Biochemist: The target is a phosphoglycerate mutase family protein, with this sequence: MGWFGDDSDQANAYNTTQNDQPHEASWSHELIAGAAAYEAARAYEKHCEANGAPASHDEAKALLAGFGGAFVDREVETKGLDWIDKEKAKSQAQQQAEDGLAQSGQF

The starting binder is: SSAAVSREIDRLADRAFAAVEHGTPEQIREIMRELRELAQRANPLQKMRIQNLLNLLAEALRQ

Predicted structure:
């Protein structure tokens, strides 16, 4: 009797089941920060459509931080995410949004 | 058109958020593929939005 031969069907089914399992995730700091970075960029796009591009990189960063921070505050409150450290989530969101701004080539 | 790309990003974002909460890994990977294809037609600001969605979806796959 092969040590893993009979168990490899179990292992294969185990891997297949894991790959097909739907996400029933609670929102983590990382997921909140990512969503906030996206929403900050979207709000920033709408701001620029209405008002033109900011005069400086610092102004762009401040807008992104404000939009992202507002998203975090709202989502933590409305989803009841009491385990989320809002300042940690805002800091991560700000970093991701600033990285995206740099990669955009706008400044 | 630029407006068409932004609208498509919005559509993919709705799917992305739903997939983070209730999607399968395969659904997440499909959205990421569509985002990468769309990025080829995106201006720099649109690319920033797309990259943020890609990062979100990649994080969801890690959890």

Structural biologist: Every structure and binding outcome we discuss is a computational prediction, not a measurement.

Biochemist: The first round is P25Y, in the binder's second helix, where the proline has no lasting contact with the target. Is the binder predicted to bind better with it?

Structural biologist: No, worse, so the starting design remains the current lead. The tyrosine rests against target H23 and forms a backbone-to-backbone hydrogen bond with target Q21. Binder V20 and T24 also gain contacts nearby, none of which explains the decline.

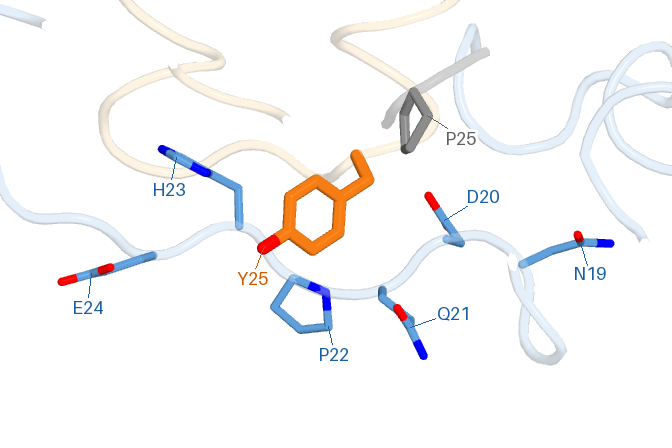
P25Y near target Q21 and H23, with the old side chain gray, the new one orange and target residues blue. Each close-up shows one of several predicted models, with close polar atoms joined by dashes; the text goes by what most predictions agree on, which may be fewer bonds.

Biochemist: Binder F17, in the first helix, lies against target A35 and Y38. Does F17M make this a better binder in the models?

Structural biologist: No, it's much the same, and F17 stays. Methionine keeps target A35 but loses Y38, while binder L56 picks up A35. A flexible hydrophobic chain seems an adequate stand-in for the ring.

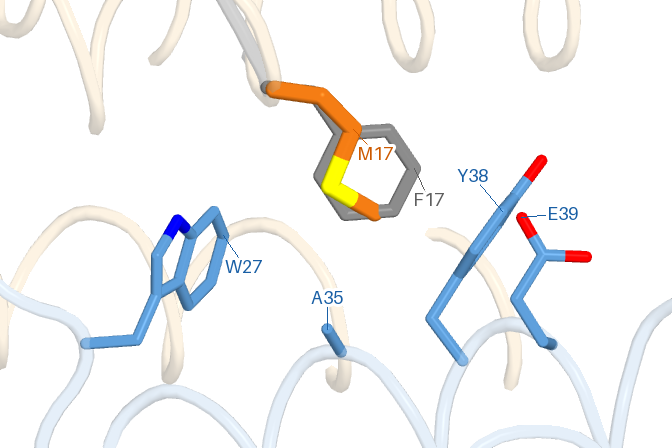
F17M with target A35 and Y38.

Biochemist: Consider I9V, shortening a first-helix isoleucine that leans on target Y38. Does it raise, lower or preserve predicted binding?

Structural biologist: It raises it, and this becomes the current lead. Valine only grazes Y38. Losing one carbon may ease crowding beside the ring, though the contacts alone don't establish that.

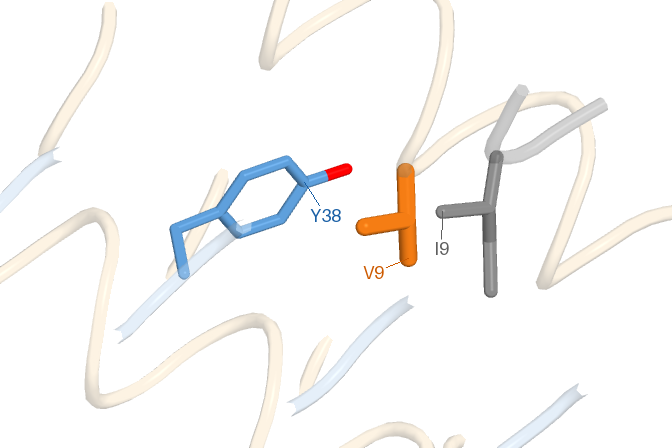
I9V beside target Y38.

Biochemist: In the third helix, binder E59 touches target E30 and L31, putting two negative charges close together. Can I order E59W without expecting to lose binding?

Structural biologist: No, predicted binding drops sharply. Tryptophan keeps both neighbors and reaches target W27, but the binder shifts and, despite new contacts elsewhere, its E21 loses a hydrogen bond to W27. Fitting the bulky ring probably costs more than removing the repulsion gains.

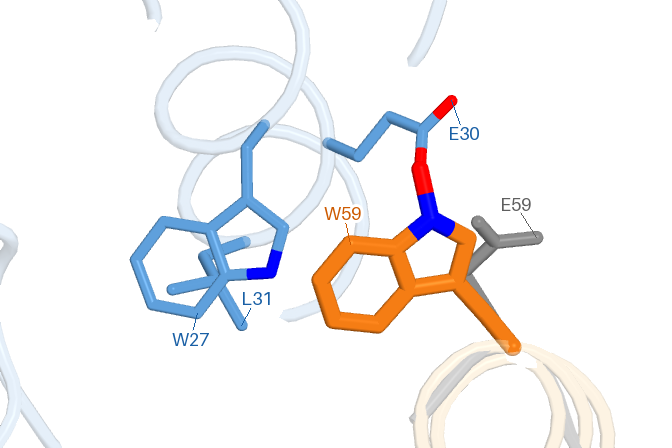
E59W with target W27, E30 and L31, the old binder overlaid on the new pose.

Biochemist: Back to binder V9, which just brushes target Y38. Is binding expected to be better with V9W?

Structural biologist: No, far worse. The binder has no reliable placement, so there are no new contacts to interpret. Since valine also beats isoleucine, I infer that space here is limited.

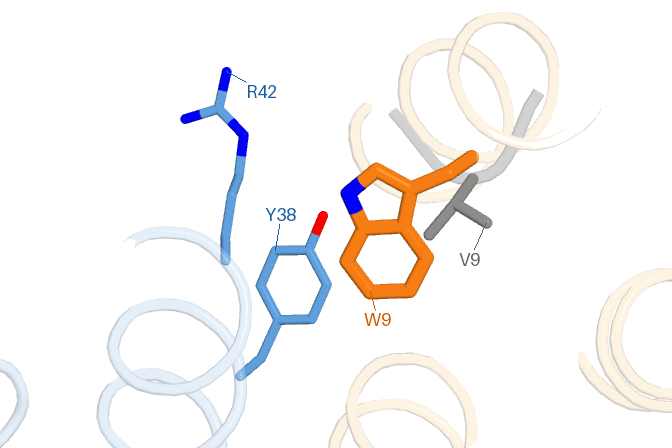
V9W overlaid on the earlier design's pose, near target Y38 and R42.

Biochemist: Does E59L, replacing that glutamate beside target E30 and L31 with leucine, make a better predicted binder?

Structural biologist: No, it's about the same, so E59 stays. Leucine touches only E30, and contacts rearrange around the start of the binder's third helix. The neighboring negative charges apparently aren't much of a burden.

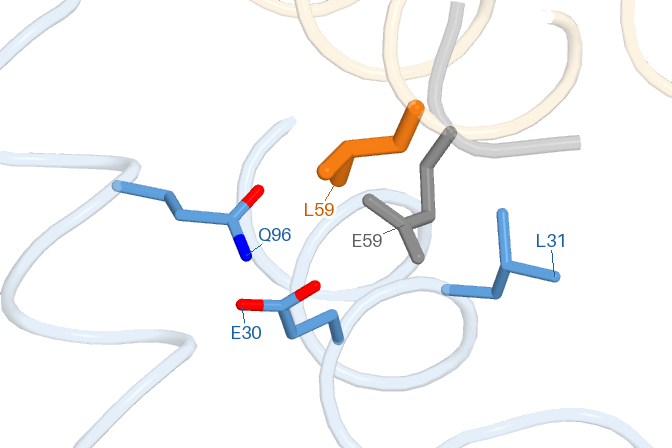
E59L with target E30, L31 and Q96.

Biochemist: Consider F17I, another substitution for the ring against target A35 and Y38. Does modelled binding rise, fall or hold?

Structural biologist: It falls a long way. Isoleucine makes no consistent target contact. Methionine is tolerated here, so the position seems to need reach as well as hydrophobicity, which a shorter chain branched near the backbone may lack.

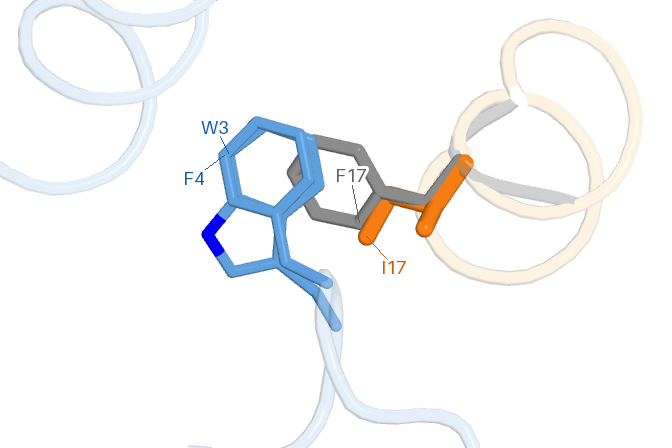
F17I with target W3 and F4, the old binder overlaid on the new pose.

Biochemist: Binder D14, in the first helix, has no regular partner on the target. Can I order D14P and expect to keep binding?

Structural biologist: No, binding is predicted to drop. Proline finds no partner either. It lacks the backbone NH needed for helical hydrogen bonding, so it probably disturbs the helix carrying binder F17.

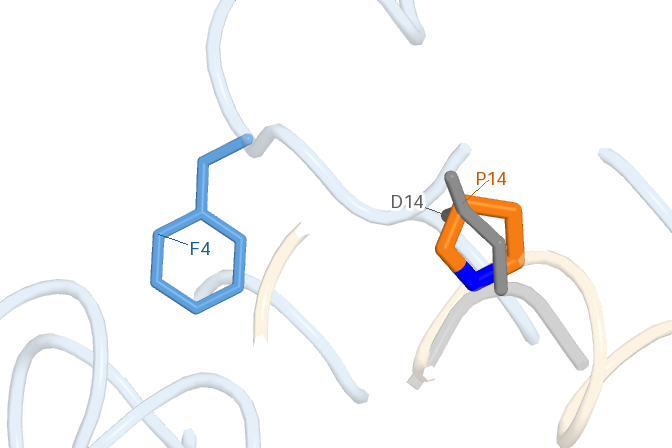
D14P with target F4.

Biochemist: Binder A60, in the third helix, scarcely reaches target L31. Does the binder bind better in the predictions with A60M?

Structural biologist: No, much worse. Methionine does settle against L31, so the contacts don't account for the loss. There may simply be too little room for a long side chain.

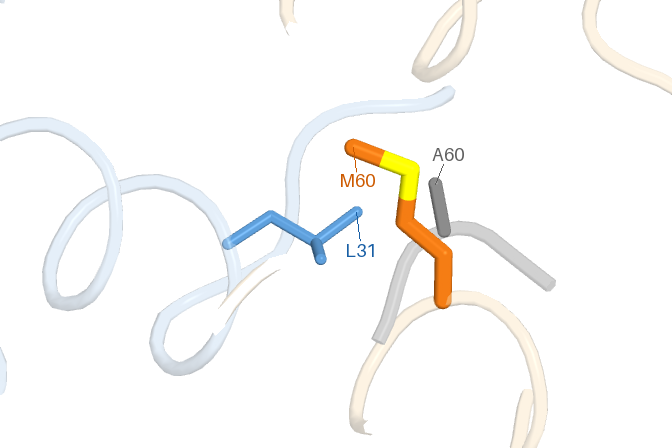
A60M beside target L31.

Biochemist: Early in the third helix, binder L45 sits against target Y44, E45 and C48. Does L45I make this a better binder computationally?

Structural biologist: Yes, it does, and the current lead now carries I9V and L45I. Isoleucine touches the same residues while the binder shifts position. Its different branching may fit that surface more snugly, but the unchanged partners leave the reason open.

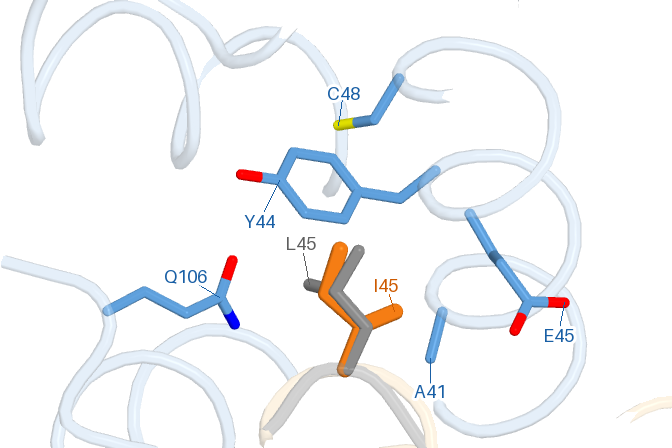
L45I with target Y44, E45 and C48.

Biochemist: Consider M48V, a turn along that helix, where methionine nestles among target A41, Y44, G100 and L101. Does it raise, lower or preserve computed binding?

Structural biologist: It lowers it greatly. Valine keeps only G100. The binder moves, gaining some contacts elsewhere, but its I45 leaves target Y44 and C48, and its D10 loses a salt bridge to target R42. Valine is probably too short to fill the site.

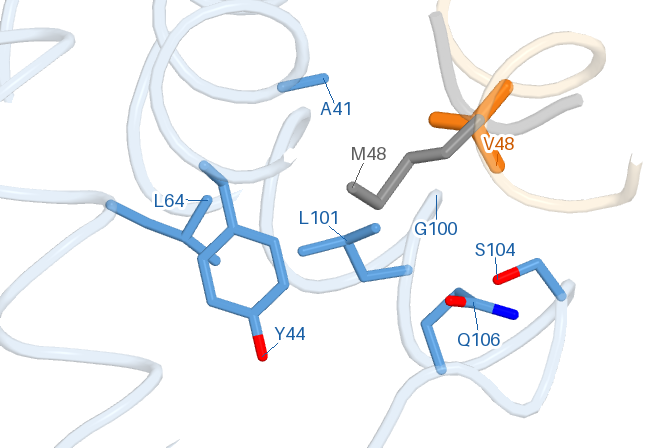
M48V with target A41, Y44, G100 and L101.

Biochemist: Can I order M48S instead, for the same methionine spanning target A41, Y44, G100 and L101, without a predicted loss?

Structural biologist: No, expect binding to fall steeply again. Serine hydrogen-bonds to the backbone of G100 in a shifted pose, but the hydrophobic packing is gone. Both substitutions suggest that a long nonpolar chain anchors this spot.

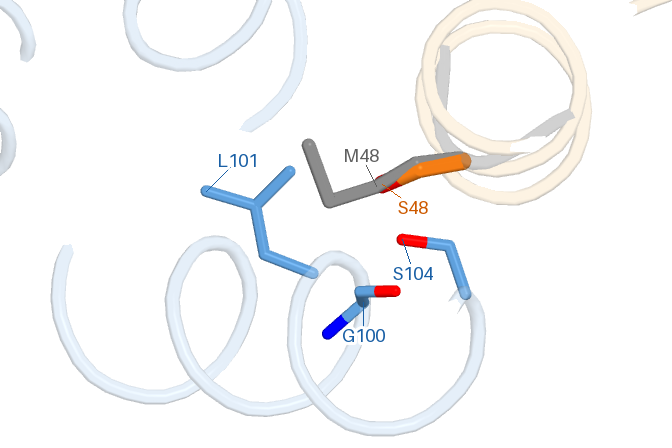
M48S with target G100, L101 and S104, the old binder overlaid on the new pose.

Biochemist: Binder E59 still lies beside target E30 and L31. Is predicted binding better with E59H?

Structural biologist: No, worse. Histidine contacts E30 alone, and the binder repositions. Leucine also gives up L31 without harm, so the trouble may lie in accommodating a rigid ring.

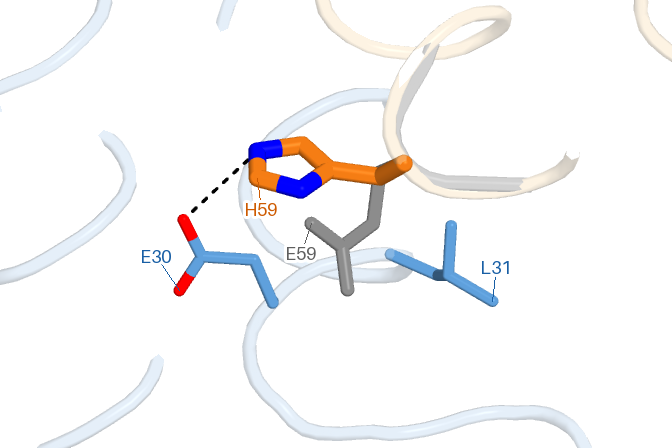
E59H with target E30 and L31, the old binder overlaid on the new pose.

Biochemist: Binder Q46, in the third helix, makes glancing contact with target E45. Does Q46M make a better binder in the models?

Structural biologist: No, a far worse one. Methionine presses against E45, while binder I45 loses target C48. A nonpolar chain may be a poor neighbor for that acid, and may unsettle the adjacent packing.

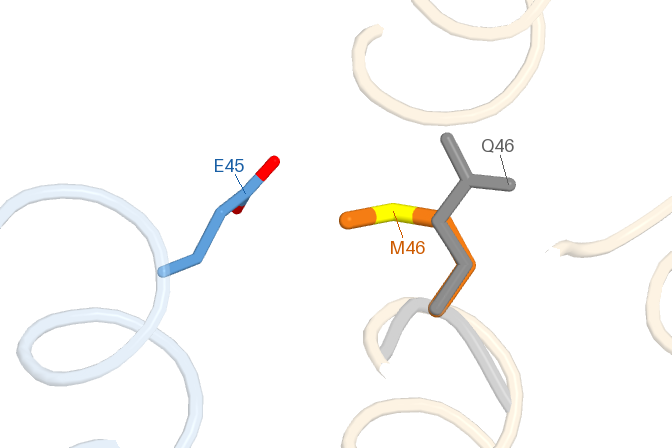
Q46M with target E45, the old binder overlaid on the new pose.

Biochemist: Consider Q63H, at the binder's tail, where glutamine hydrogen-bonds to target S28 and touches L31. Does expected binding rise, fall or stay level?

Structural biologist: It falls. Histidine only skims target A25 and S28. Losing both the hydrogen bond and the L31 contact is the likely cause.

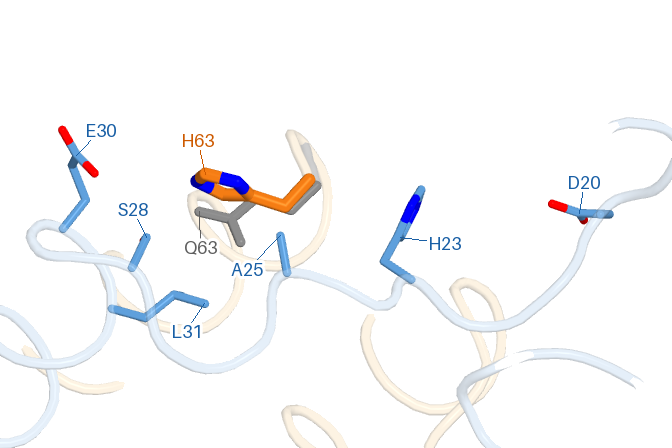
Q63H with target A25, S28 and L31.

Biochemist: This round revisits E59W, replacing the glutamate by target E30 and L31, now with L45I present. Can I order it and expect binding to hold?

Structural biologist: No, modelled binding again drops heavily. Tryptophan touches only E30 and the binder shifts. Although other contacts form, binder V20 and E21 both come away from target W27. Both tryptophan rounds break the hydrogen bond to W27, which suggests it matters.

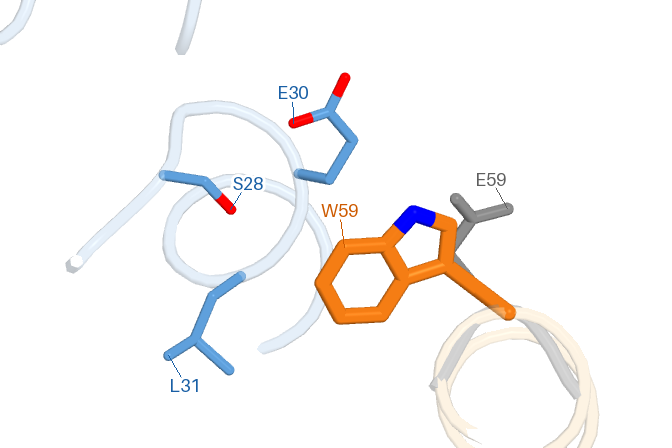
E59W with target S28, E30 and L31, the old binder overlaid on the new pose.

Biochemist: Binder R49, in the third helix, hydrogen-bonds to target Y38, forms a salt bridge with E45, and lies against A41 and the likewise positive R42. Is the binder predicted to bind better with R49F?

Structural biologist: No, far worse. Phenylalanine keeps those neighbors but makes neither polar interaction. The pose changes and new contacts appear, while binder S6 loses its hydrogen bond to target E45 and binder I45 leaves target Y44. Arginine's polar links probably outweigh any repulsion from R42.

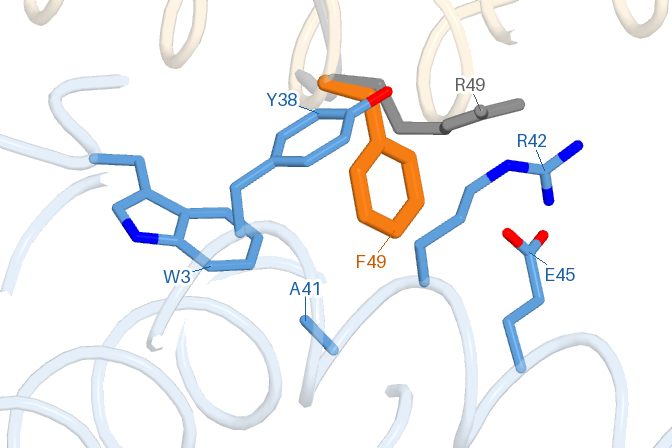
R49F with target Y38, A41, R42 and E45, the old binder overlaid on the new pose.

Biochemist: Binder N52, in the same helix, touches target A37 and Y38 and hydrogen-bonds to the A37 backbone. Does N52L make this a better predicted binder?

Structural biologist: Yes, it does, and it joins the current lead. Leucine gives up the hydrogen bond, keeps both neighbors and adds target Q96. The pose adjusts, and binder F17 gains target F4. A nonpolar chain plausibly suits this alanine and aromatic ring, and costs less to remove from water than an amide.

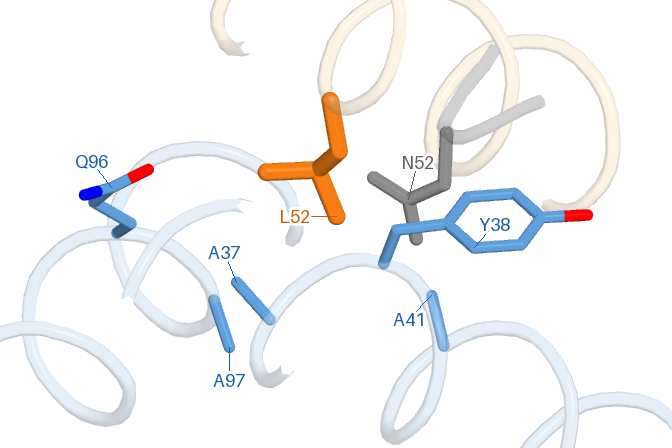
N52L with target A37, Y38 and Q96.

Biochemist: Which design is best overall?

Structural biologist: The one carrying I9V, L45I and N52L. It is predicted to bind far better than the start, with a confidently modelled interface. Its sequence is: SSAAVSREVDRLADRAFAAVEHGTPEQIREIMRELRELAQRANPIQKMRIQLLLNLLAEALRQ

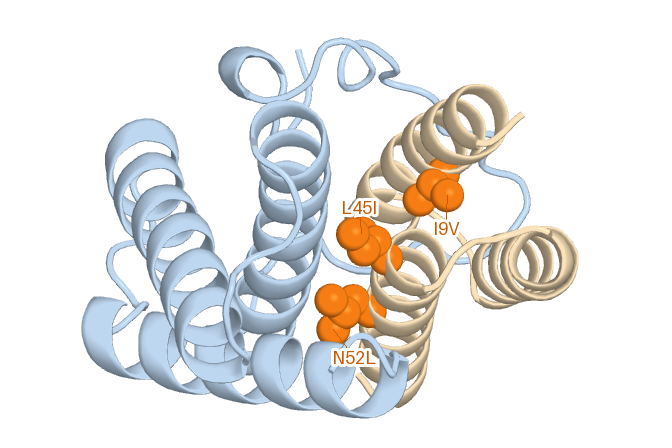
The final complex, with the target pale blue, the binder pale orange and the side chains of I9V, L45I and N52L as orange spheres.

Biochemist: So what does this target want from a binder?

Structural biologist: The predictions favor a closely fitted hydrophobic face on the binder's first and third helices. Binder V9, A13, F17, L52 and L53 surround target Y38. Position 9 does best with a small valine, 17 with phenylalanine or methionine, and 52 with leucine. Near target Y44, they favor isoleucine at binder position 45 and a long methionine at 48, while binder V20 and L56 cover target L31.

They also favor keeping key polar links: binder R49 to target Y38 and E45, binder Q63 to target S28, and probably binder E21 to target W27, though E21 itself is never substituted.

On the binder, they argue against bulk at 9 and 60, rings at 59, shorter chains at 17 and 48, tyrosine at 25, methionine at 46 and proline within the first helix. Extra contacts alone are a poor guide, since every predicted gain here comes with little change in side-chain size.